Nanobody replacements against a Leptospira BolA-like protein

The surface this nanobody covers on the Leptospira BolA-like protein is almost entirely helical. Leucine, isoleucine, proline and aromatic side chains form a nonpolar patch, with charged and polar groups around it. No experimental measurements are involved: the structures and all effects on binding are computational predictions.

Target sequence: MQDIFIEMEKLLRNGLSPSELRIEDFSEQHAGHSGNPTGKTSGTHIRIFITSPEFRGKSLLEQHRSVYRIMDPFLKEWGVHALELKTSTP

Starting nanobody: QVQLQESGGGLVQAGGSLRLSCAASGSVSRVLYEGWYRQAPGKQRELVAAILNGDTIVYANSVKGRFTISRDNAANTVYLQMNSLKPEDTAVYYCNVLGRLPGGGTADYWGQGTQVTVSS

The two are predicted to dock like this:
Amino acid sequence: MQDIFIEMEKLLRNGLSPSELRIEDFSEQHAGHSGNPTGKTSGTHIRIFITSPEFRGKSLLEQHRSVYRIMDPFLKEWGVHALELKTSTP
Amino acid sequence: QVQLQESGGGLVQAGGSLRLSCAASGSVSRVLYEGWYRQAPGKQRELVAAILNGDTIVYANSVKGRFTISRDNAANTVYLQMNSLKPEDTAVYYCNVLGRLPGGGTADYWGQGTQVTVSS
């Protein structure tokens, strides 16, 4: 199984040149998967913290849209159900 | 600026094969992803296959094992080999590239589309 976090990080670094990037898996299952008869993989609920000079002069909506343009085509095939973004400028 | 030109579409019987080509001209400073989408009448456009960061390949579940995406760097061309075609593969197939611009930002490029029709 490919590591989707590695691919996410590569795409975001190549597309937005972030000064800070952190990708967190906040699936309810990441604490051990004990409460769910799992047909679900880890990585279903992702939070991205990204700081990029490319966000300067952009509204929060435009900053988020820049991230989604890069990520959105692949979310379904990666099994990502929820994506939270915290964008900032350096 | 990138211009994309698809070729290889056509009419084929179920079980047959087609190979689509997407020739690119122009440049971006970096390709983030490139690949193929399709849209059947009355349906939303959907991902078929993509090459991410020049190395990782993603396929839609509906085409895994039947379709293969590849790239010829010397010809600046992306291919989609479509085997074991089914009538439900009938659609307009679009080439797509997302690239990094030299001055910052990204740009999304699309071809004009090529019709694939699979008859039973």

Numbering runs sequentially along each chain and follows no antibody scheme. Each step makes one or more replacements in the incumbent, the best design so far, and is judged against it.

Step 1. R30E in CDR1 and G104H in CDR3 are together predicted to be strongly deleterious. In the incumbent, R30 lies against the target's N14 and hydrogen bonds to it, while G104 only grazes the target's E54. The variant has no reliable pose, so its contacts cannot be read. Reversing a charge and crowding a glycine site are both plausible causes, and this step cannot separate them.

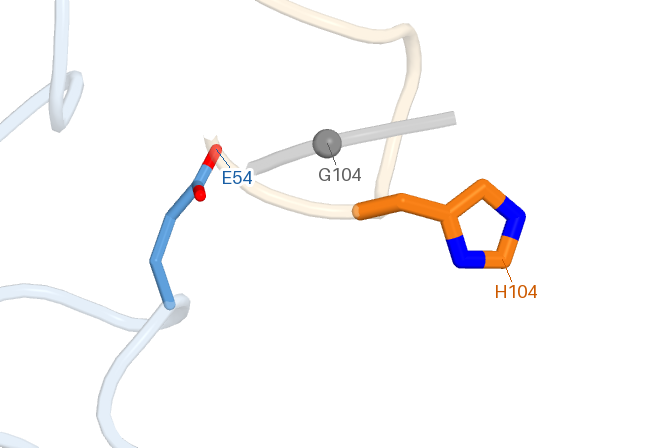
G104H near target E54, overlaid on the earlier pose, with the old side chain in gray, the new one in orange and target residues in blue. Throughout, dashed lines are the polar contacts of just the one model drawn; the discussion ignores those that don't recur across predictions.

Step 2. With L52F in CDR2 and L98V in CDR3, the design comes out far behind in the prediction. Both leucines normally rest on the target, L52 on L11, F74 and W78, and L98 on R69 and I70. The model cannot place the variant with confidence. Phenylalanine may be too bulky, or valine too short, even though both are hydrophobic.

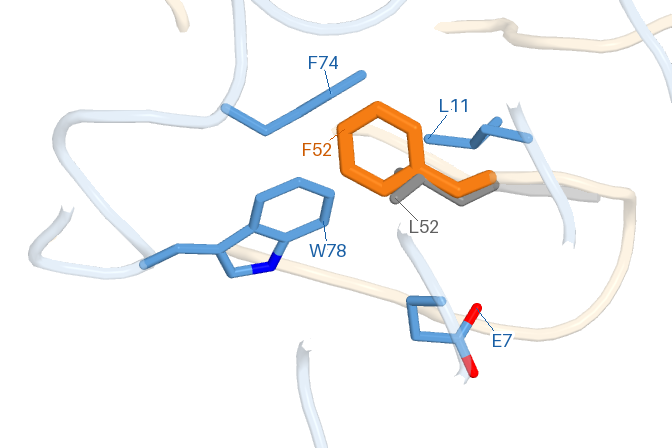
L52F with target E7, L11, F74 and W78, overlaid on the earlier pose.

Step 3. D55S in CDR2 is predicted to be neutral. The aspartate forms a salt bridge with the target's K10 but also sits near the like-charged E7, whereas serine makes no lasting contact. An attraction and a repulsion disappear together and may roughly cancel. The incumbent keeps D55.

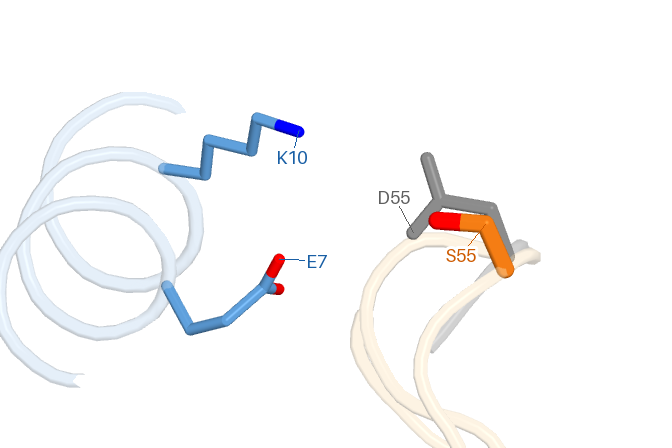
D55S beside target E7 and K10.

Step 4. Combining L32G in CDR1 with N53S in CDR2 makes the nanobody far less likely to bind, by the model. L32 covers the target's N14 and G15, and N53 lies across K10 and L11 while hydrogen bonding to N14. No dependable pose remains. Both replacements remove material from the same target helix, probably leaving it poorly covered, though neither is tested alone.

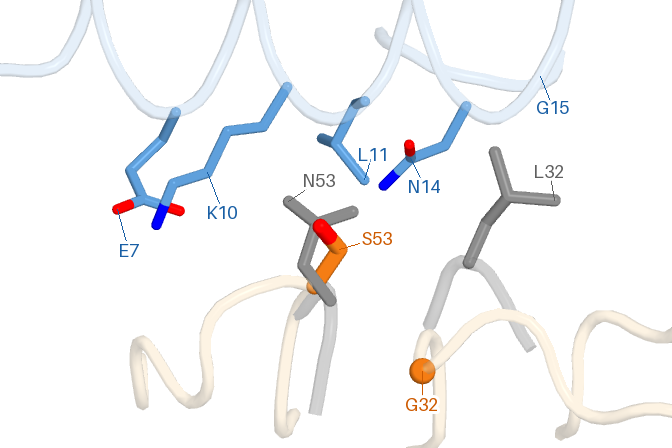
N53S and L32G with target K10, L11, N14 and G15, overlaid on the earlier pose.

Step 5. R30K plus Y33R, both in CDR1, is predicted to impair binding. K30 preserves the arginine's contacts with the target's N14. Y33 had hydrogen bonded to the backbone of the target's R69 and rested on I70, P73 and F74; R33 bonds to the R69 and I70 backbones but keeps only the P73 packing. The binder's L47 and A50 also leave F74, and L32 leaves G15. New contacts from binder V58 to W78 and binder D108 to R69 do not compensate. The pattern points to Y33R uncovering the nonpolar patch, but that is an inference from a pair.

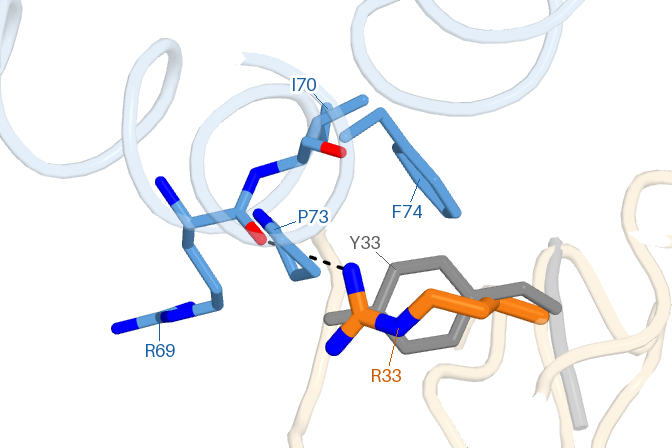
Y33R among target R69, I70, P73 and F74.

Step 6. G105N in CDR3 is predicted to be highly deleterious. G105 hydrogen bonds to the target's E54 through its own backbone, and with asparagine there the model finds no convincing complex. Asparagine has the same backbone groups, so the trouble may be a lack of room, or a loop shape that suits glycine.

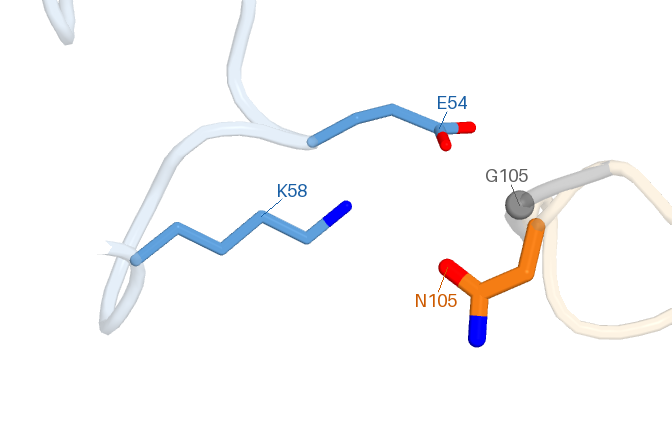
G105N near target E54 and K58, overlaid on the earlier pose.

Step 7. G105F, at the same site, comes out well behind in the prediction, by a large margin. Again no trustworthy pose replaces the one with the backbone bond to the target's E54. A polar and an aromatic side chain fare alike, suggesting that polarity is not the issue.

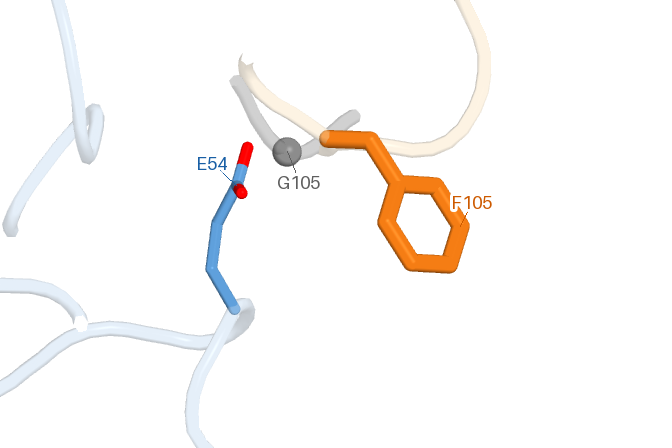
G105F near target E54, overlaid on the earlier pose.

Step 8. T56S in CDR2 with R100K in CDR3 is predicted to be beneficial. S56 retains the threonine's hydrogen bond and packing with the target's E7. K100 keeps the salt bridge to the target's E54 and both the packing and backbone bond at G15, but drops the arginine's bonds to S17 and the N14 backbone. Those bonds look dispensable, although the contacts do not explain the gain or show which replacement provides it. Both enter the new incumbent.

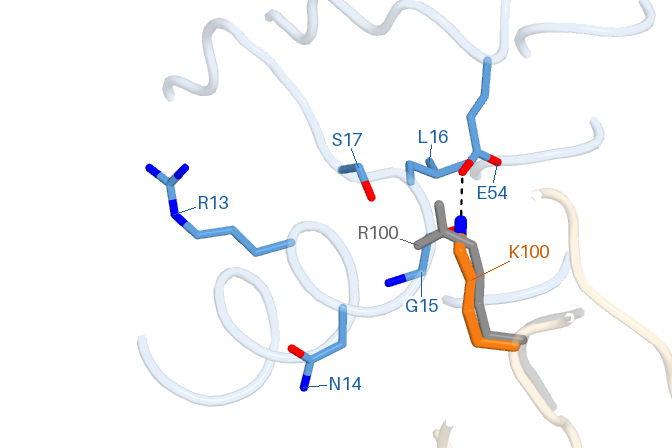
R100K with target N14, G15, S17 and E54.

Step 9. S56R leaves the design less likely to bind, by the model. Arginine still lies against the target's E7 and turns the serine's hydrogen bond into a salt bridge, but the binder's V58 loses a contact with F74. An exposed salt bridge often earns little, and the long side chain may disturb nearby packing. S56 stays.

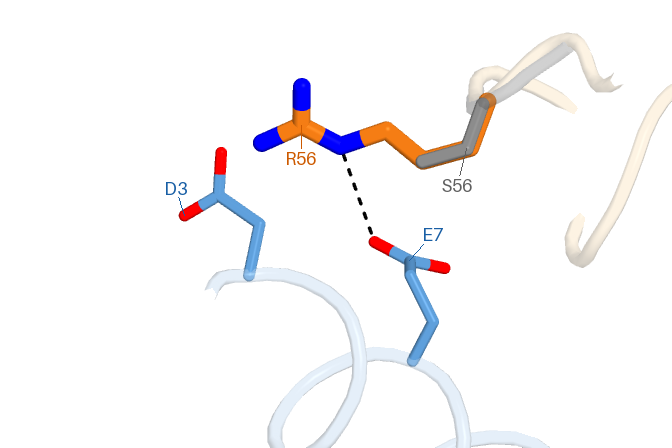
S56R near target D3 and E7.

Step 10. Y33H is predicted to improve binding. Histidine keeps a ring on the target's F74 and moves the backbone hydrogen bond from R69 to I70. It gives up the tyrosine's packing on I70 and P73, but the binder's framework Y37 now meets P73. A compact ring may let the surfaces settle together while still covering F74, which arginine did not do. H33 is carried forward.

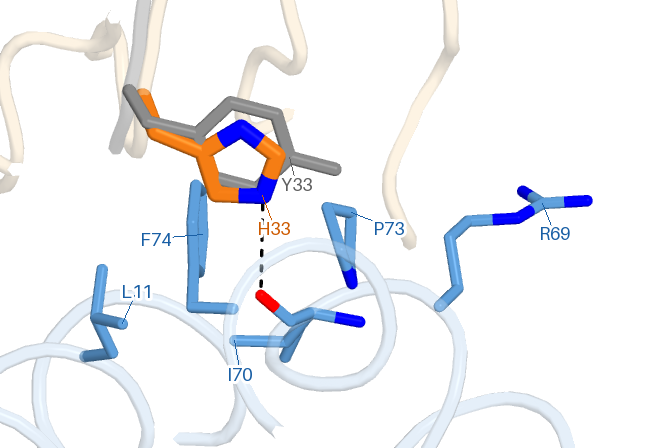
Y33H with target L11, R69, I70, P73 and F74.

Step 11. For L98Y, the prediction is a severe impairment of binding. Leucine fits against the target's R69 and I70, whereas the tyrosine variant cannot be positioned reliably. Its rigid ring probably does not fit there. Together with the valine in step 2, which was not isolated, this suggests a preference for leucine's size and shape.

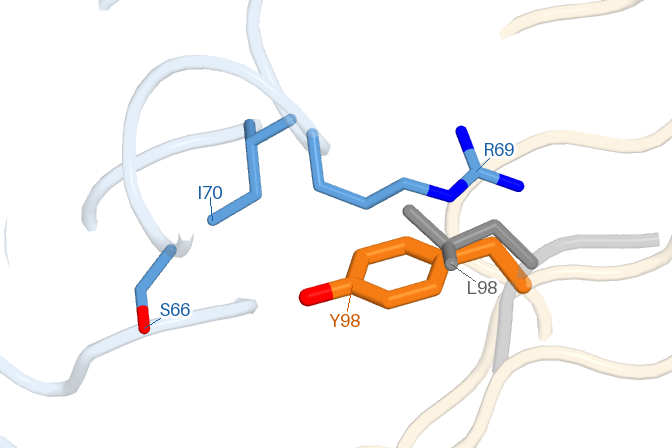
L98Y with target S66, R69 and I70, overlaid on the earlier pose.

Step 12. L52I and Y59F, both in CDR2, put the design far behind in the prediction. L52 had touched the target's L11, F74 and W78, while Y59 only brushed E77. The nanobody now shifts position, neither new residue holds a contact, and binder Y37 comes off P73. Isoleucine branches closer to the backbone than leucine, making L52I the likelier culprit, but Y59F cannot be excluded.

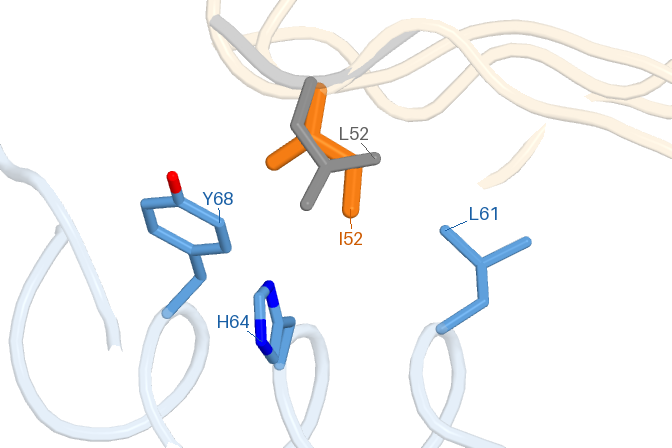
L52I with target L61, H64 and Y68, the old binder overlaid on the new pose.

Step 13. Pairing R30K with G105F is predicted to be very deleterious. With no credible pose, neither the bond from position 30 to the target's N14 nor that from position 105 to E54 can be confirmed. G105F alone had this effect in step 7, and K30 kept its contacts in step 5, so phenylalanine is the probable cause.

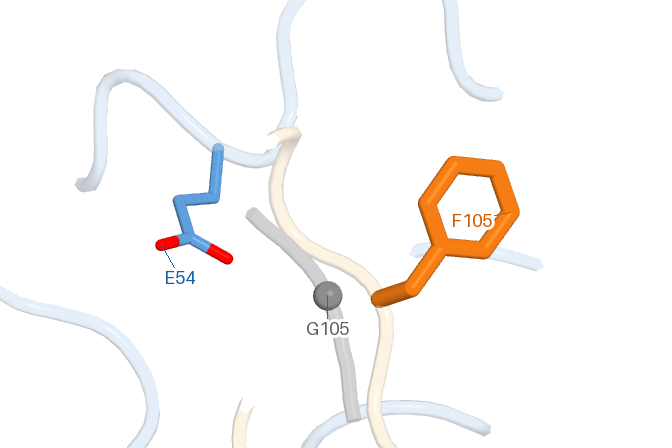
G105F beside target E54, overlaid on the earlier pose.

Step 14. By the model, L32R makes the nanobody much less likely to bind. Leucine lies over the target's N14 and G15, and the arginine variant yields no dependable complex. Since G15 has no side chain, a partner can approach the helix closely there, which probably suits a compact nonpolar group better than a long, charged one.

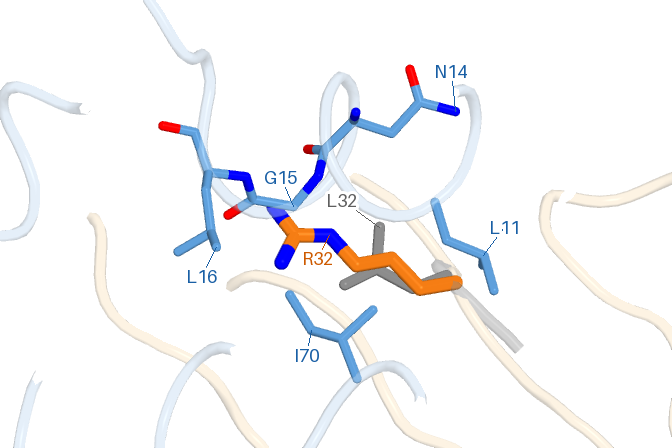
L32R with target L11, N14, G15, L16 and I70, overlaid on the earlier pose.

Step 15. G105L is predicted to impair binding heavily. Once more the pose holding glycine's backbone against the target's E54 gives way to an uncertain one. Amide, aromatic and aliphatic side chains now share this outcome, consistent with a need for glycine's small size or flexibility.

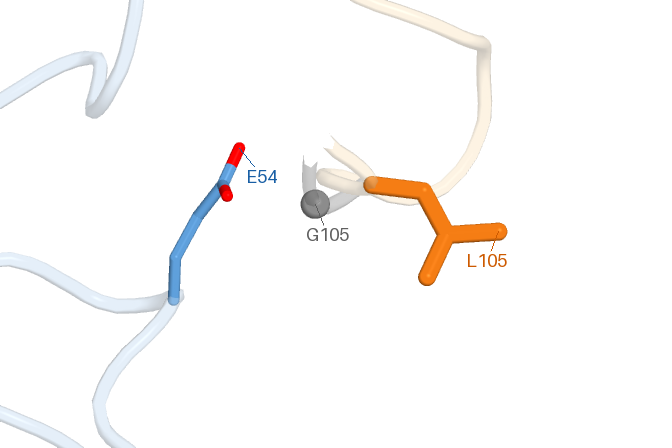
G105L near target E54, overlaid on the earlier pose.

Step 16. L32I in CDR1 and V58I in CDR2 come out ahead in the prediction. I32 stays on the target's G15 but leaves N14. Where V58 rested on the target's E77, the longer I58 spans F74, E77 and W78. Binder H33 also gains L11, while L52 loses W78 and S56 no longer packs on E7. Fuller coverage of the aromatic patch is a plausible explanation, though the credit belongs to the pair. Both join the incumbent.

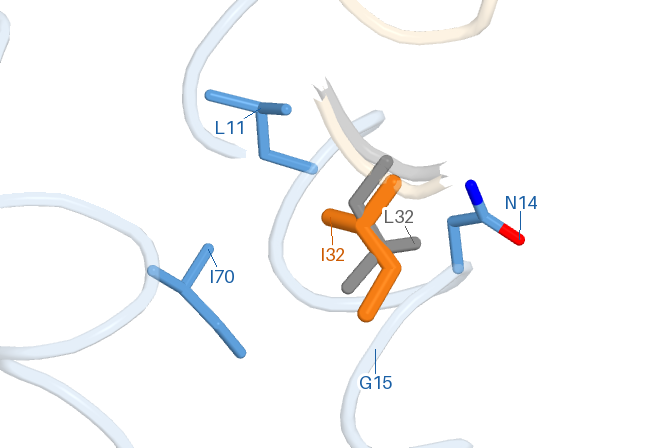
L32I with target L11, N14, G15 and I70.

Step 17. D55E in CDR2 with T106D in CDR3 is predicted to leave binding essentially unchanged. In this incumbent, D55 merely sits near the target's like-charged E7, and T106 skims G15 and R69. E55 forms a salt bridge with the target's K10, and D106 forms one with R69. Binder I32 also reaches I70, and H33 bonds to the R69 backbone. The cost of drawing charges out of water may offset these additions. Neither replacement is kept.

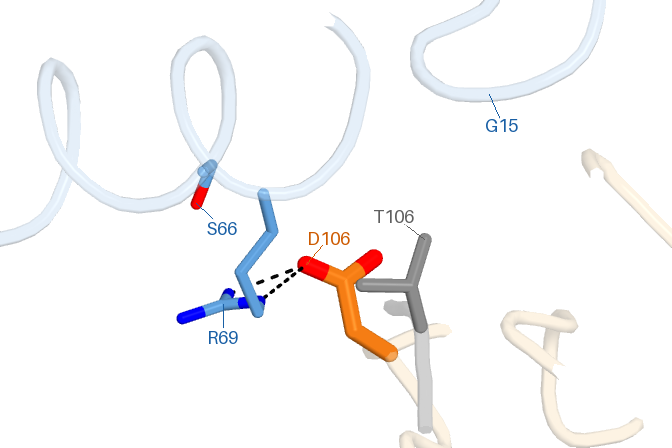
T106D with target G15, S66 and R69.

Step 18. V31D and I32P, neighbors in CDR1, are predicted to be sharply deleterious. V31 has no persistent target contact, while I32 covers the target's G15. The variant has no reliable placement. Proline restricts the backbone and could reshape the loop, but the added charge at position 31 may also contribute.

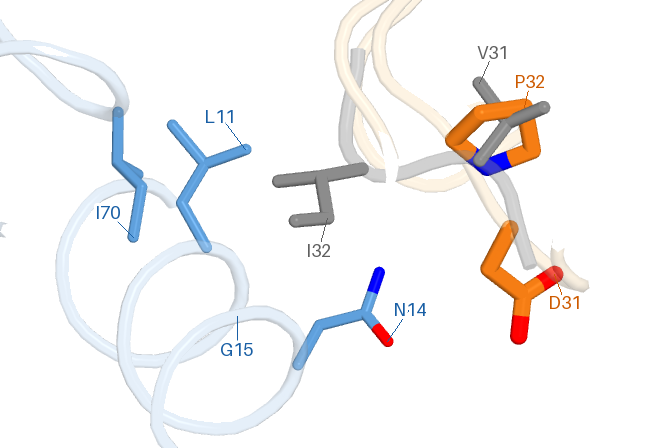
I32P and V31D with target L11, N14, G15 and I70, overlaid on the earlier pose.

The best design overall is the incumbent from step 16, carrying L32I, Y33H, T56S, V58I and R100K. It comes out far ahead of the start in the prediction, and its modelled interface is confident.

Final nanobody: QVQLQESGGGLVQAGGSLRLSCAASGSVSRVIHEGWYRQAPGKQRELVAAILNGDSIIYANSVKGRFTISRDNAANTVYLQMNSLKPEDTAVYYCNVLGKLPGGGTADYWGQGTQVTVSS

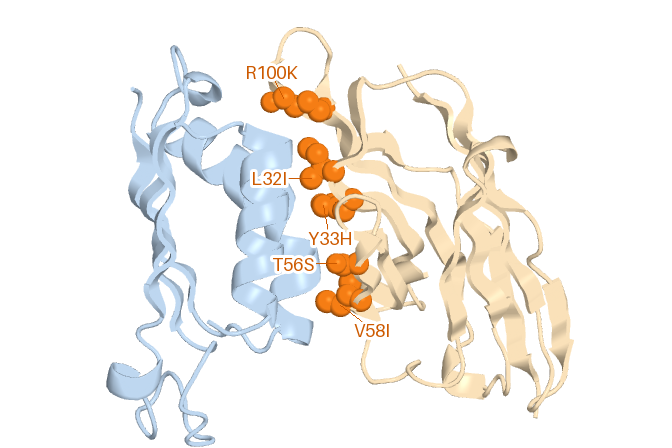
The final complex, with the target in pale blue, the binder in pale orange and side chains that differ from the start as orange spheres.

For this target, the predictions favor close coverage of the patch formed by L11, I70, P73, F74 and W78. The binder supplies a compact ring at H33 and aliphatic side chains at L52, I58 and L98, supported by Y37, L47 and A50. A medium-sized aliphatic residue at binder position 32 suits the target's G15.

Around that patch, the favored design bonds R30 and N53 to the target's N14 and a small hydroxyl side chain at position 56 to E7. It holds the target's E54 with both the positive charge of K100 and the backbone of G105. Binder position 55 is tolerant, and extra peripheral salt bridges bring no predicted gain.

The clearest things to avoid are replacing the binder's G105, putting arginine at 32 or 56, and putting tyrosine at 98. Arginine at 33, glycine or proline at 32, and substitutes for L52 also look unfavorable in the predictions, though each appears only alongside another replacement.